Client: Here are a PAP2 family phosphatase from an Acidimicrobiales bacterium, possibly just one domain, and a 63-residue minibinder. How does the binder sit?

Target: MTFDGWIDDRLDAVRGNPVIDRWMYSASVFGDDGKGWIAASLLTSLRKPEPARAFLRHLAWLGIESALVNGPAKGAVRRERPVHDRTHPHRLRRPSNSSFPSGHAASAATMATLLSEDGMAPLWWGIALSVAVSRVYVGVHHASDVAGGLAIGTAIGLAARHVRLPLVDPPPPAPPVDPA

Starting design: LELIIKFLKAIFSDDEELMKKFMKELEEKIKEMEESDDDDEEEKYIVYVLYYFLYFYIKFRYD

Predicted structure:
Amino acid sequence: MTFDGWIDDRLDAVRGNPVIDRWMYSASVFGDDGKGWIAASLLTSLRKPEPARAFLRHLAWLGIESALVNGPAKGAVRRERPVHDRTHPHRLRRPSNSSFPSGHAASAATMATLLSEDGMAPLWWGIALSVAVSRVYVGVHHASDVAGGLAIGTAIGLAARHVRLPLVDPPPPAPPVDPA
Amino acid sequence: LELIIKFLKAIFSDDEELMKKFMKELEEKIKEMEESDDDDEEEKYIVYVLYYFLYFYIKFRYD
């Protein structure tokens, strides 16, 4: 039994539950096109000393993540998405690009990493994991696609914590001229 | 700030024609900034970030 099959079997036990179905579809909608993450970034950035710079930093890294994941990562790995049989009770989208890695999962991990810099890590990672799991639940990705997406997205988010983007991050302070 | 408001309107409207129109506006701004020498580097970077985000957003709309 594969990791993907094991995870899918565990999710099958709860597919069809109306509360869990709503939770999973809502989580997927939150991650669609990164809109939920853009809204979350905007709201959290409004409280920072330079709200526009904080928001643009999140947006820039979300764009970098999207370009890396949906371009070269998917192009380097050609993987077919799961085929749903007619007994599945879920509404299905069938994208034409590679299954690996999951773009929703990668975006979720990058944004959870960045938003957690300002606290509330359990909230952001709770949402991110809900979005990630929802992609397997609705049948558009294998579990390993999602795991790969989470790993790549987290790596990008961690790199973003250490890489300064000169035009959106504040410049370093000037060195002191004379110590007091 | 006006550019960020226009960006948000374009993204949350789901109107692909509005996004493309705003991208053209940003593209023209980039040309103007490159011709006038870049004393306003902050605005230049804002314009680049918004333009390239929209470019990839339209290109990679599906997961």
């Amino acid at each position: 039994m594969t990791f993907d099959g094991w995870i899918d079997d565990r999710l099958d036990a709860v597919r069809g539950n109306p509360v869990i179905d709503r939770w999973m579809y809502s989580a997927s909608v939150f991650g669609d096109d990164g809109k939920g993450w853009i809204a979350a970034s905007l709201l959290t950035s409004l409280r920072k000393p330079e709200p526009a710079r904080a928001f643009l930093r999140h947006l820039a890294w979300l764009g970098i993540e999207s370009a890396l994941v949906n371009g070269p990562a998917k192009g380097a790995v050609r993987r077919e998405r799961p085929v749903h049989d007619r007994t599945h009770p879920h509404r299905l989208r069938r994208p034409s690009n590679s299954s690996f890695p999951s773009g929703h999962a990668a975006s979720a991990a990058t944004m959870a990493t960045l938003l957690s810099e300002d606290g509330m890590a359990p909230l952001w990672w709770g949402i991110a994991l809900s979005v990630a799991v929802s992609r397997v639940y609705v049948g558009v990705h294998h579990a390993s696609d999602v795991a790969g997406g989470l790993a790549i997205g987290t790596a990008i988010g961690l790199a973003a914590r250490h890489v300064r983007l000169p035009l959106v991050d504040p410049p370093p302070p000037a060195p002191p001229v004379d110590p007091a | 700030l006006e550019l960020i408001i226009k960006f948000l309107k374009a993204i949350f409207s789901d109107d692909e024609e509005l996004m493309k129109k705003f991208m053209k506006e940003l593209e023209e701004k980039i040309k103007e900034m490159e011709e006038s020498d870049d004393d306003d580097e902050e605005e230049k970077y804002i314009v680049y970030v918004l333009y390239y985000f929209l470019y990839f957003y339209i290109k990679f709309r599906y997961d």

Consultant: Its first helix places I4, F7, I11 and F12 against a mostly hydrophobic stretch of the target, including I38, F55 and L59. Its third helix lays I46, V49, F53 and F56 along the target helix carrying L56, A60, G63 and A67. Binder D14 forms a salt bridge with target K35, and the binder's terminal D63 pairs with target K74 and R135. All structures and binding effects here come from computation, with none measured experimentally. This design is our first baseline.

Client: What happens with F12E and F60Y?

Consultant: The predicted effect is negative. Binder F12, in the first helix, lay against target K35 and I38, and F60, in the tail, against target N70 and G71. The new design has no reliable placement. A charge beside an isoleucine may be costly, but the two changes cannot be separated.

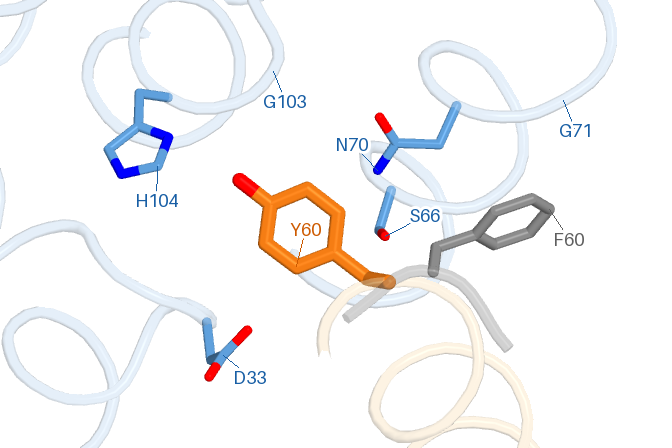
F60Y overlaid on the earlier pose near target N70 and G71, with the old side chain gray, the new one orange and target residues blue. These views use one predicted model apiece and draw its polar contacts as dashes; some don't hold up in repeat predictions, and the text doesn't count them.

Client: And I11Y, I46T, V49Y and F60W together?

Consultant: Their predicted effect is positive, and all four enter the baseline. Where binder I11 reached only target K35, Y11 also meets I38 and hydrogen-bonds to the backbone of D33. Binder Y49 trades target L56 and L59 for V168 and a hydrogen bond to the P166 backbone. T46 and W60 keep their predecessors' partners, while binder D63 loses its bridge to target K74. Tyrosine's reach and hydroxyl may help, though no change is isolated.

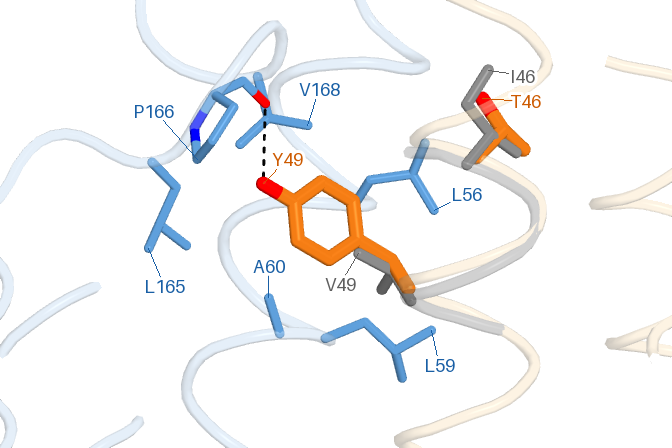
V49Y and I46T near target L56, A60, P166 and V168.

Client: How about F7Y with F53W?

Consultant: The predicted effect is strongly negative, and the binder finds no dependable pose. Both phenylalanines touched target L59, with F53 also against target I38, L62 and G63. An added hydroxyl or a larger ring might fit this nonpolar patch poorly.

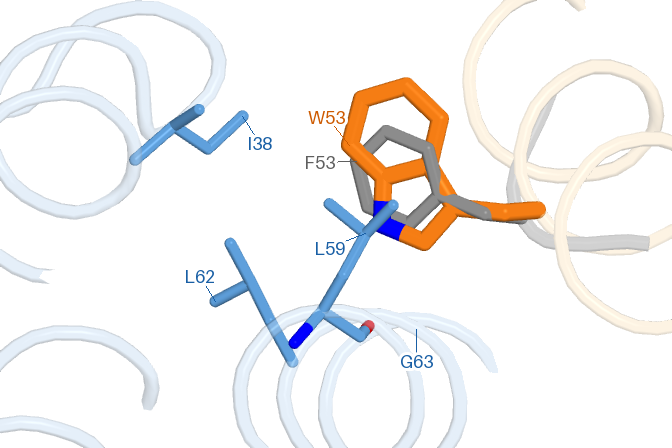
F53W overlaid on the earlier pose among target I38, L59, L62 and G63.

Client: What about Y11R with F53Y?

Consultant: This pair has a large negative predicted effect. The baseline's Y11 lies along target D33, K35 and I38, and its F53 covers the patch around target L59, but the new contacts cannot be trusted. Arginine could be unwelcome beside the positive target K35, although this design alone cannot assign blame.

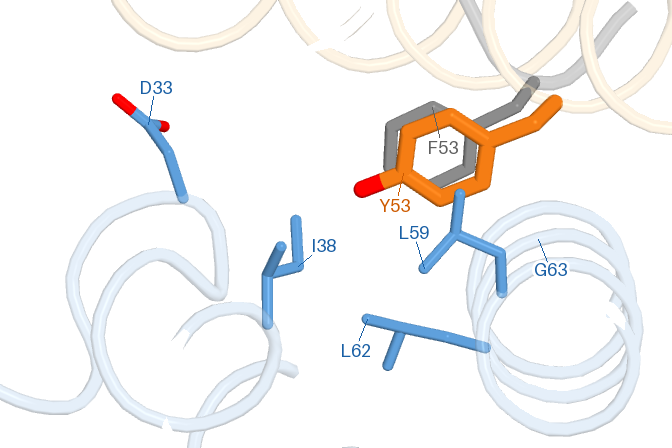
F53Y with target D33, I38, L59, L62 and G63.

Client: Suppose we combine I4M, Y11H, Y45Q and F53M?

Consultant: The predicted effect is sharply negative, leaving the pose uncertain. Binder I4 rested on target F55 and L56, and Y45 on target P166 and L167. With Y11 and F53 also replaced, three large rings go at once, which may remove too much nonpolar surface.

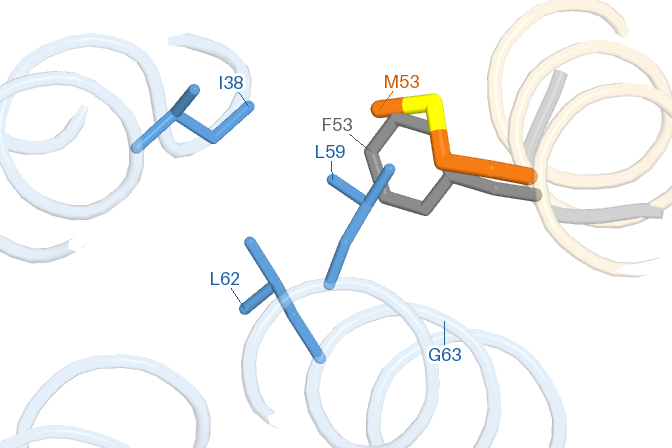
F53M overlaid on the earlier pose beside target I38, L59, L62 and G63.

Client: What do Y11K, F12D, D14E and Y49M do?

Consultant: They have a heavily negative predicted effect, with no credible binding arrangement. Binder Y11, F12 and D14 all engaged target K35, and Y49 bonded to the target P166 backbone. Replacing the two rings beside target I38 with charged groups is a plausible cause.

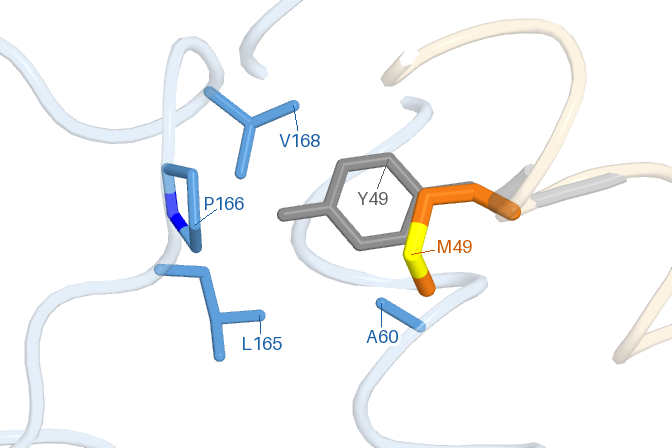
Y49M overlaid on the earlier pose near target A60, P166 and V168.

Client: And Y49L with F56G?

Consultant: Here the predicted effect is positive, so both join the baseline. Binder L49 gives up the backbone hydrogen bond and sits against target L56 and A60, a nonpolar surface suited to leucine. Binder G56 loses the ring's contact with target A67, and L50 slips off target L56. A better fit at binder position 49 may outweigh those losses.

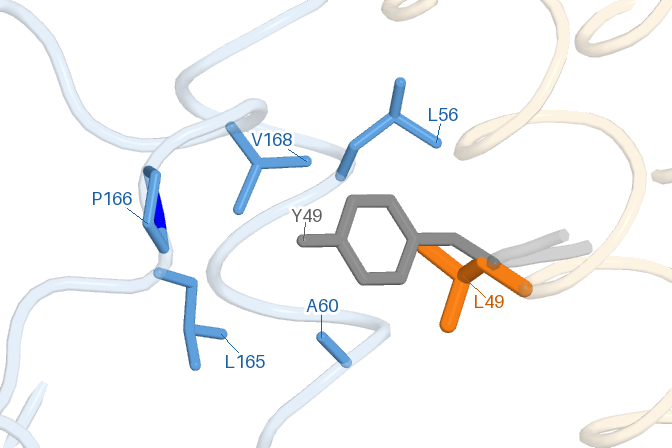
Y49L among target L56, A60, P166 and V168.

Client: What comes of E35A, D38I and G56F?

Consultant: A positive predicted effect, and the baseline takes all three. Restored binder F56 covers target A67 again, and W60 gains target P72. Alanine's small side chain plausibly leaves room for a ring. Binder positions 35 and 38, in the second helix and following loop, make no lasting target contact before or after, so contacts cannot explain any contribution from them.

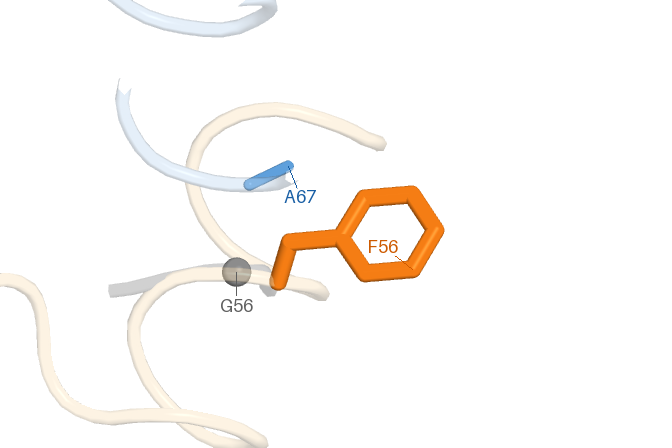
G56F beside target A67.

Client: How do I4L, Y11I and W60F fare?

Consultant: The predicted effect is strongly negative. The binder shifts: L4 loses target A52, I11 only grazes target K35 and I38, and F60 keeps target N70 and G71 but loses A67 and P72. The hydrogen bonds from binder Y11 and Y57 to target D33 also vanish. The combined rearrangement may matter more than any single loss.

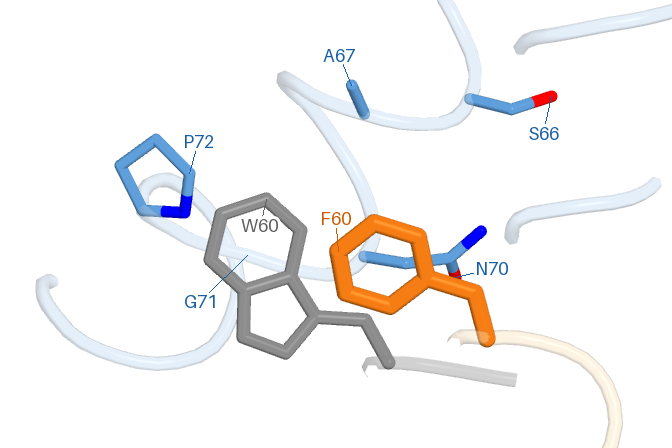
W60F near target A67, N70, G71 and P72.

Client: What about Y57H, R61P and Y62S, near the binder's end?

Consultant: For this set the predicted effect is positive, and it becomes part of the baseline. Binder H57 still touches target D33, without the tyrosine's hydrogen bond. Where R61 brushed target N70, the P61 backbone hydrogen-bonds to target N97. Binder S62 gives up Y62's contacts with target S66 and R93, while D63 gains a salt bridge to target R81. Proline's rigidity and serine's smallness may help seat the tail.

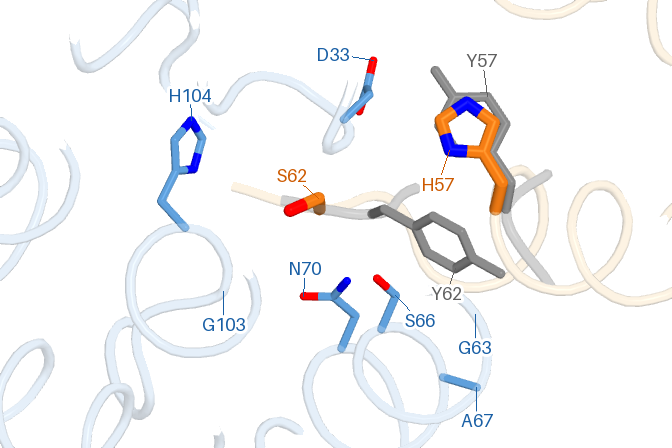
Y62S and Y57H near target D33, S66, N70 and H104.

Client: And I4S, F12Y and S62K?

Consultant: The predicted effect is negative. Binder Y12 adds hydrogen bonds to the target backbone at K35 and A39, and K62 adds one to target S66. However, S4 loses target F55 and only skims L56. Lost hydrophobic contact may outweigh the new bonds, which must compete with water.

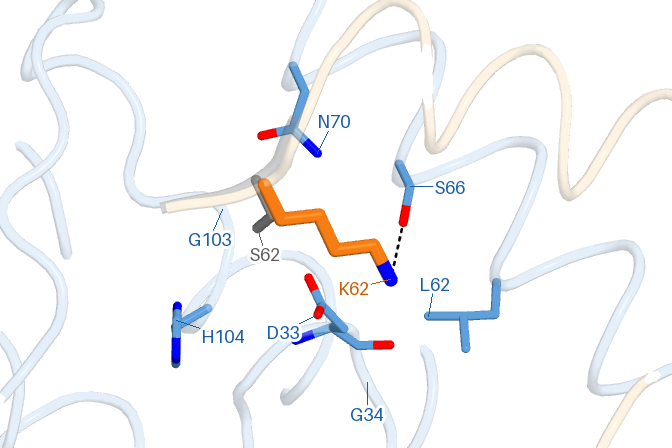
S62K near target D33, S66 and N70.

Client: What does I58L with W60F do?

Consultant: The predicted effect is neutral, so the baseline stays. Binder position 58 is off the interface either way. F60 loses target P72 but holds A67, N70 and G71, while binder S62 and D63 gain hydrogen bonds to target D33 and S102. The smaller ring seems sufficient here, so it probably does not explain the earlier shifted design alone.

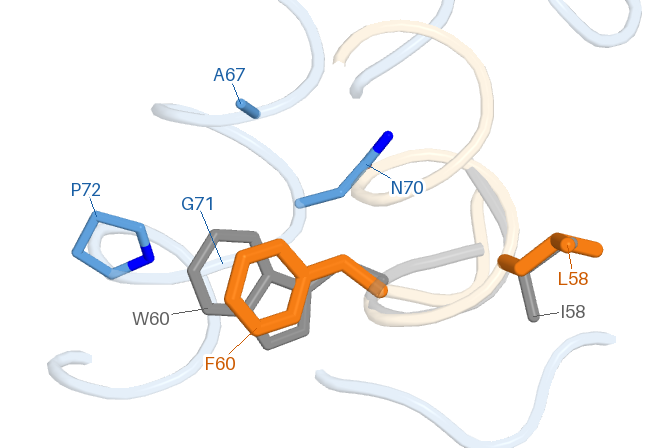
W60F and I58L, shown with target A67, N70, G71 and P72.

Client: How about E42L, L49M, L50E and F56Y in the third helix?

Consultant: Their predicted effect is large and negative. Binder L42 cannot keep the glutamate's salt bridge to target R53, and M49 trades target L56 for L59. E50 loses a faint contact with target L59, Y56 leaves target A67, and binder P61 loses its bond to target N97. The damage appears spread along the interface.

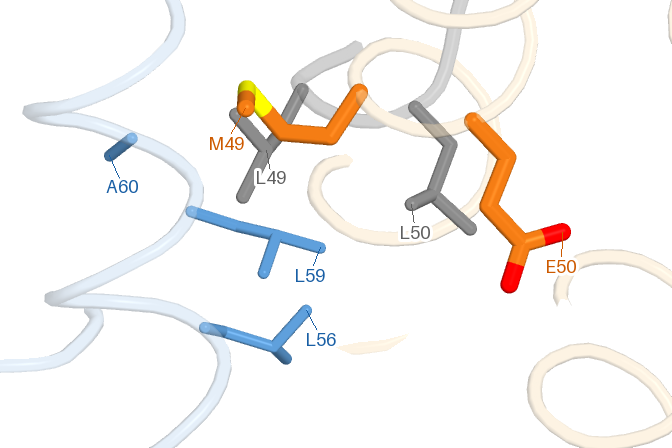
L49M and L50E near target L56, L59 and A60.

Client: And Y11L with F53Y?

Consultant: The predicted effect is essentially nil, and neither is kept. Binder L11 loses the hydrogen bond to target D33 and only brushes target K35 and I38. Y53 keeps the phenylalanine's partners, target L59, L62 and G63. This casts suspicion on arginine in the earlier Y11R and F53Y pair, though the baseline has since changed.

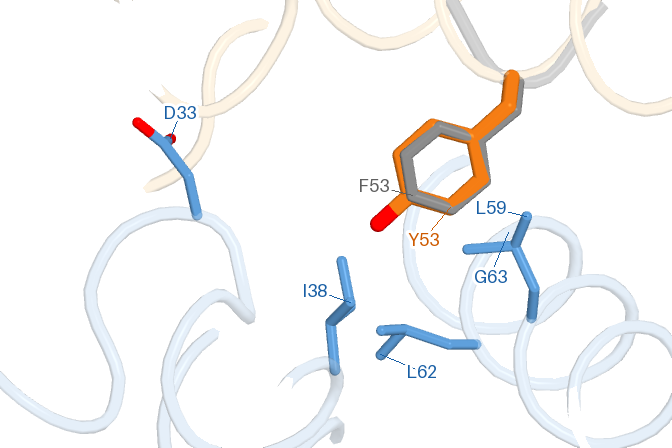
F53Y beside target I38, L59, L62 and G63.

Client: What happens with I4N, F12M and L49H?

Consultant: The predicted effect is severely negative. Binder N4 keeps target F55 but loses L56, M12 trades target I38 for A39, and H49 leaves target L56 and A60 for L167 and V168. The bridge from binder E42 to target R53 also breaks. More polar side chains around target L56 may unsettle the helices.

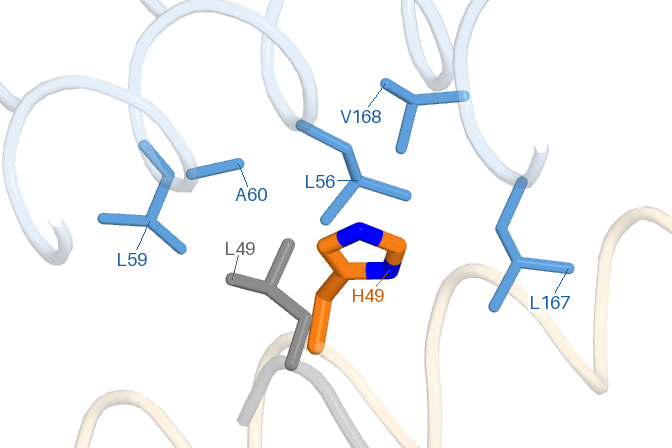
L49H among target L56, A60, L167 and V168.

Client: What about Y11F, L49I and L50M?

Consultant: Their predicted effect is negligible, leaving the baseline as it is. Binder F11 keeps target D33, K35 and I38 without the hydrogen bond, suggesting that the hydroxyl is dispensable. I49 adds target L59 to L56 and A60, and M50 grazes target L59 just as leucine did.

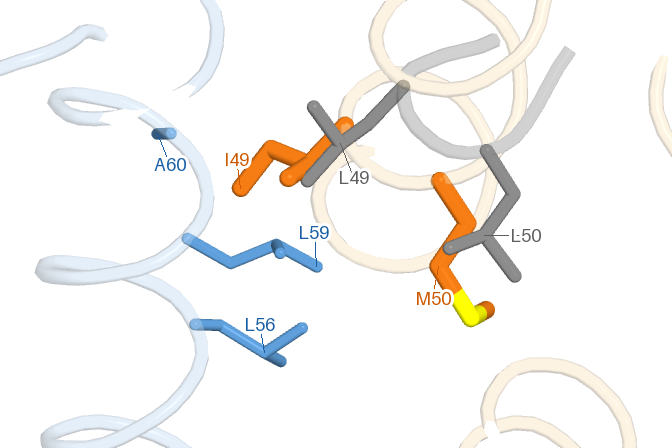
L49I and L50M beside target L56, L59 and A60.

Client: And Y45H with S62A?

Consultant: The predicted effect is neutral, and the baseline holds. Binder H45 rests on target L167 as tyrosine did, and A62, like serine, lightly touches target D33, N70, P95 and N97. Neither hydroxyl appears essential.

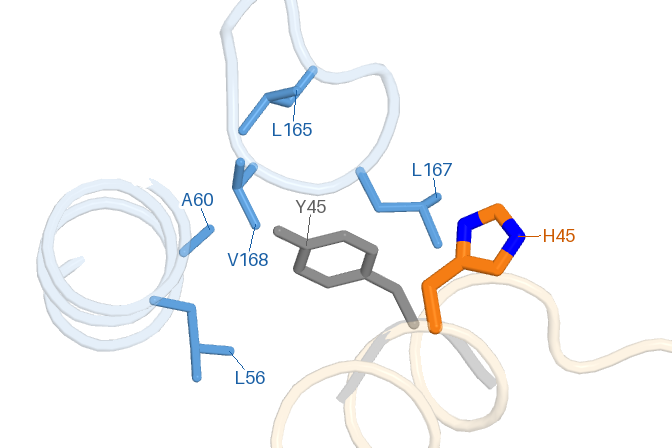
Y45H near target L165, L167 and V168.

Client: Which design is best overall?

Consultant: The one carrying I11Y, E35A, D38I, I46T, V49L, Y57H, F60W, R61P and Y62S. Against the start, its predicted effect on binding is strongly positive, and its modelled interface is confident.

Final design: LELIIKFLKAYFSDDEELMKKFMKELEEKIKEMEASDIDDEEEKYTVYLLYYFLYFHIKWPSD

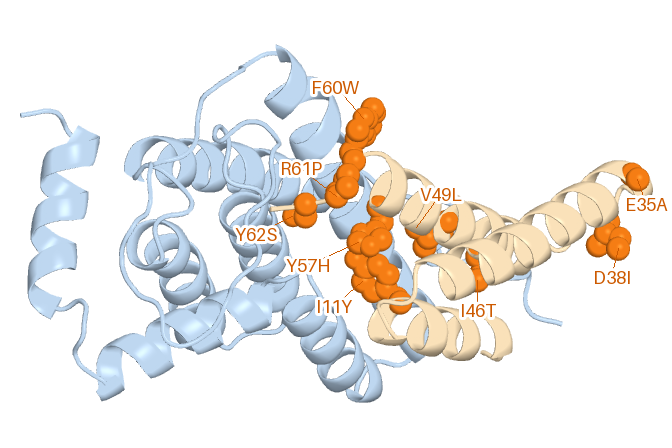
The final complex, with the target pale blue, the binder pale orange and side chains that differ from the start as orange spheres.

Client: So what does this target want from a binder?

Consultant: The predictions favor hydrophobic coverage from target I38 through F55, L56, L59 and A67. On the binder, that means isoleucine at 4, phenylalanine at 7, 12 and 56, leucine or isoleucine at 49, and phenylalanine or tyrosine at 53. Position 11 accepts tyrosine, phenylalanine or leucine, and 60 accepts tryptophan or phenylalanine.

Charges are favored where they have partners: binder D14 with target K35, E42 with target R53, and D63 with target K74 and R81. The preferred tail has proline at 61 and a small residue at 62.

The predictions argue against charges at binder positions 11 and 12, small polar residues at 4, and giving up nonpolar contact for extra hydrogen bonds. Because every design combines changes, these single-position preferences remain inferences.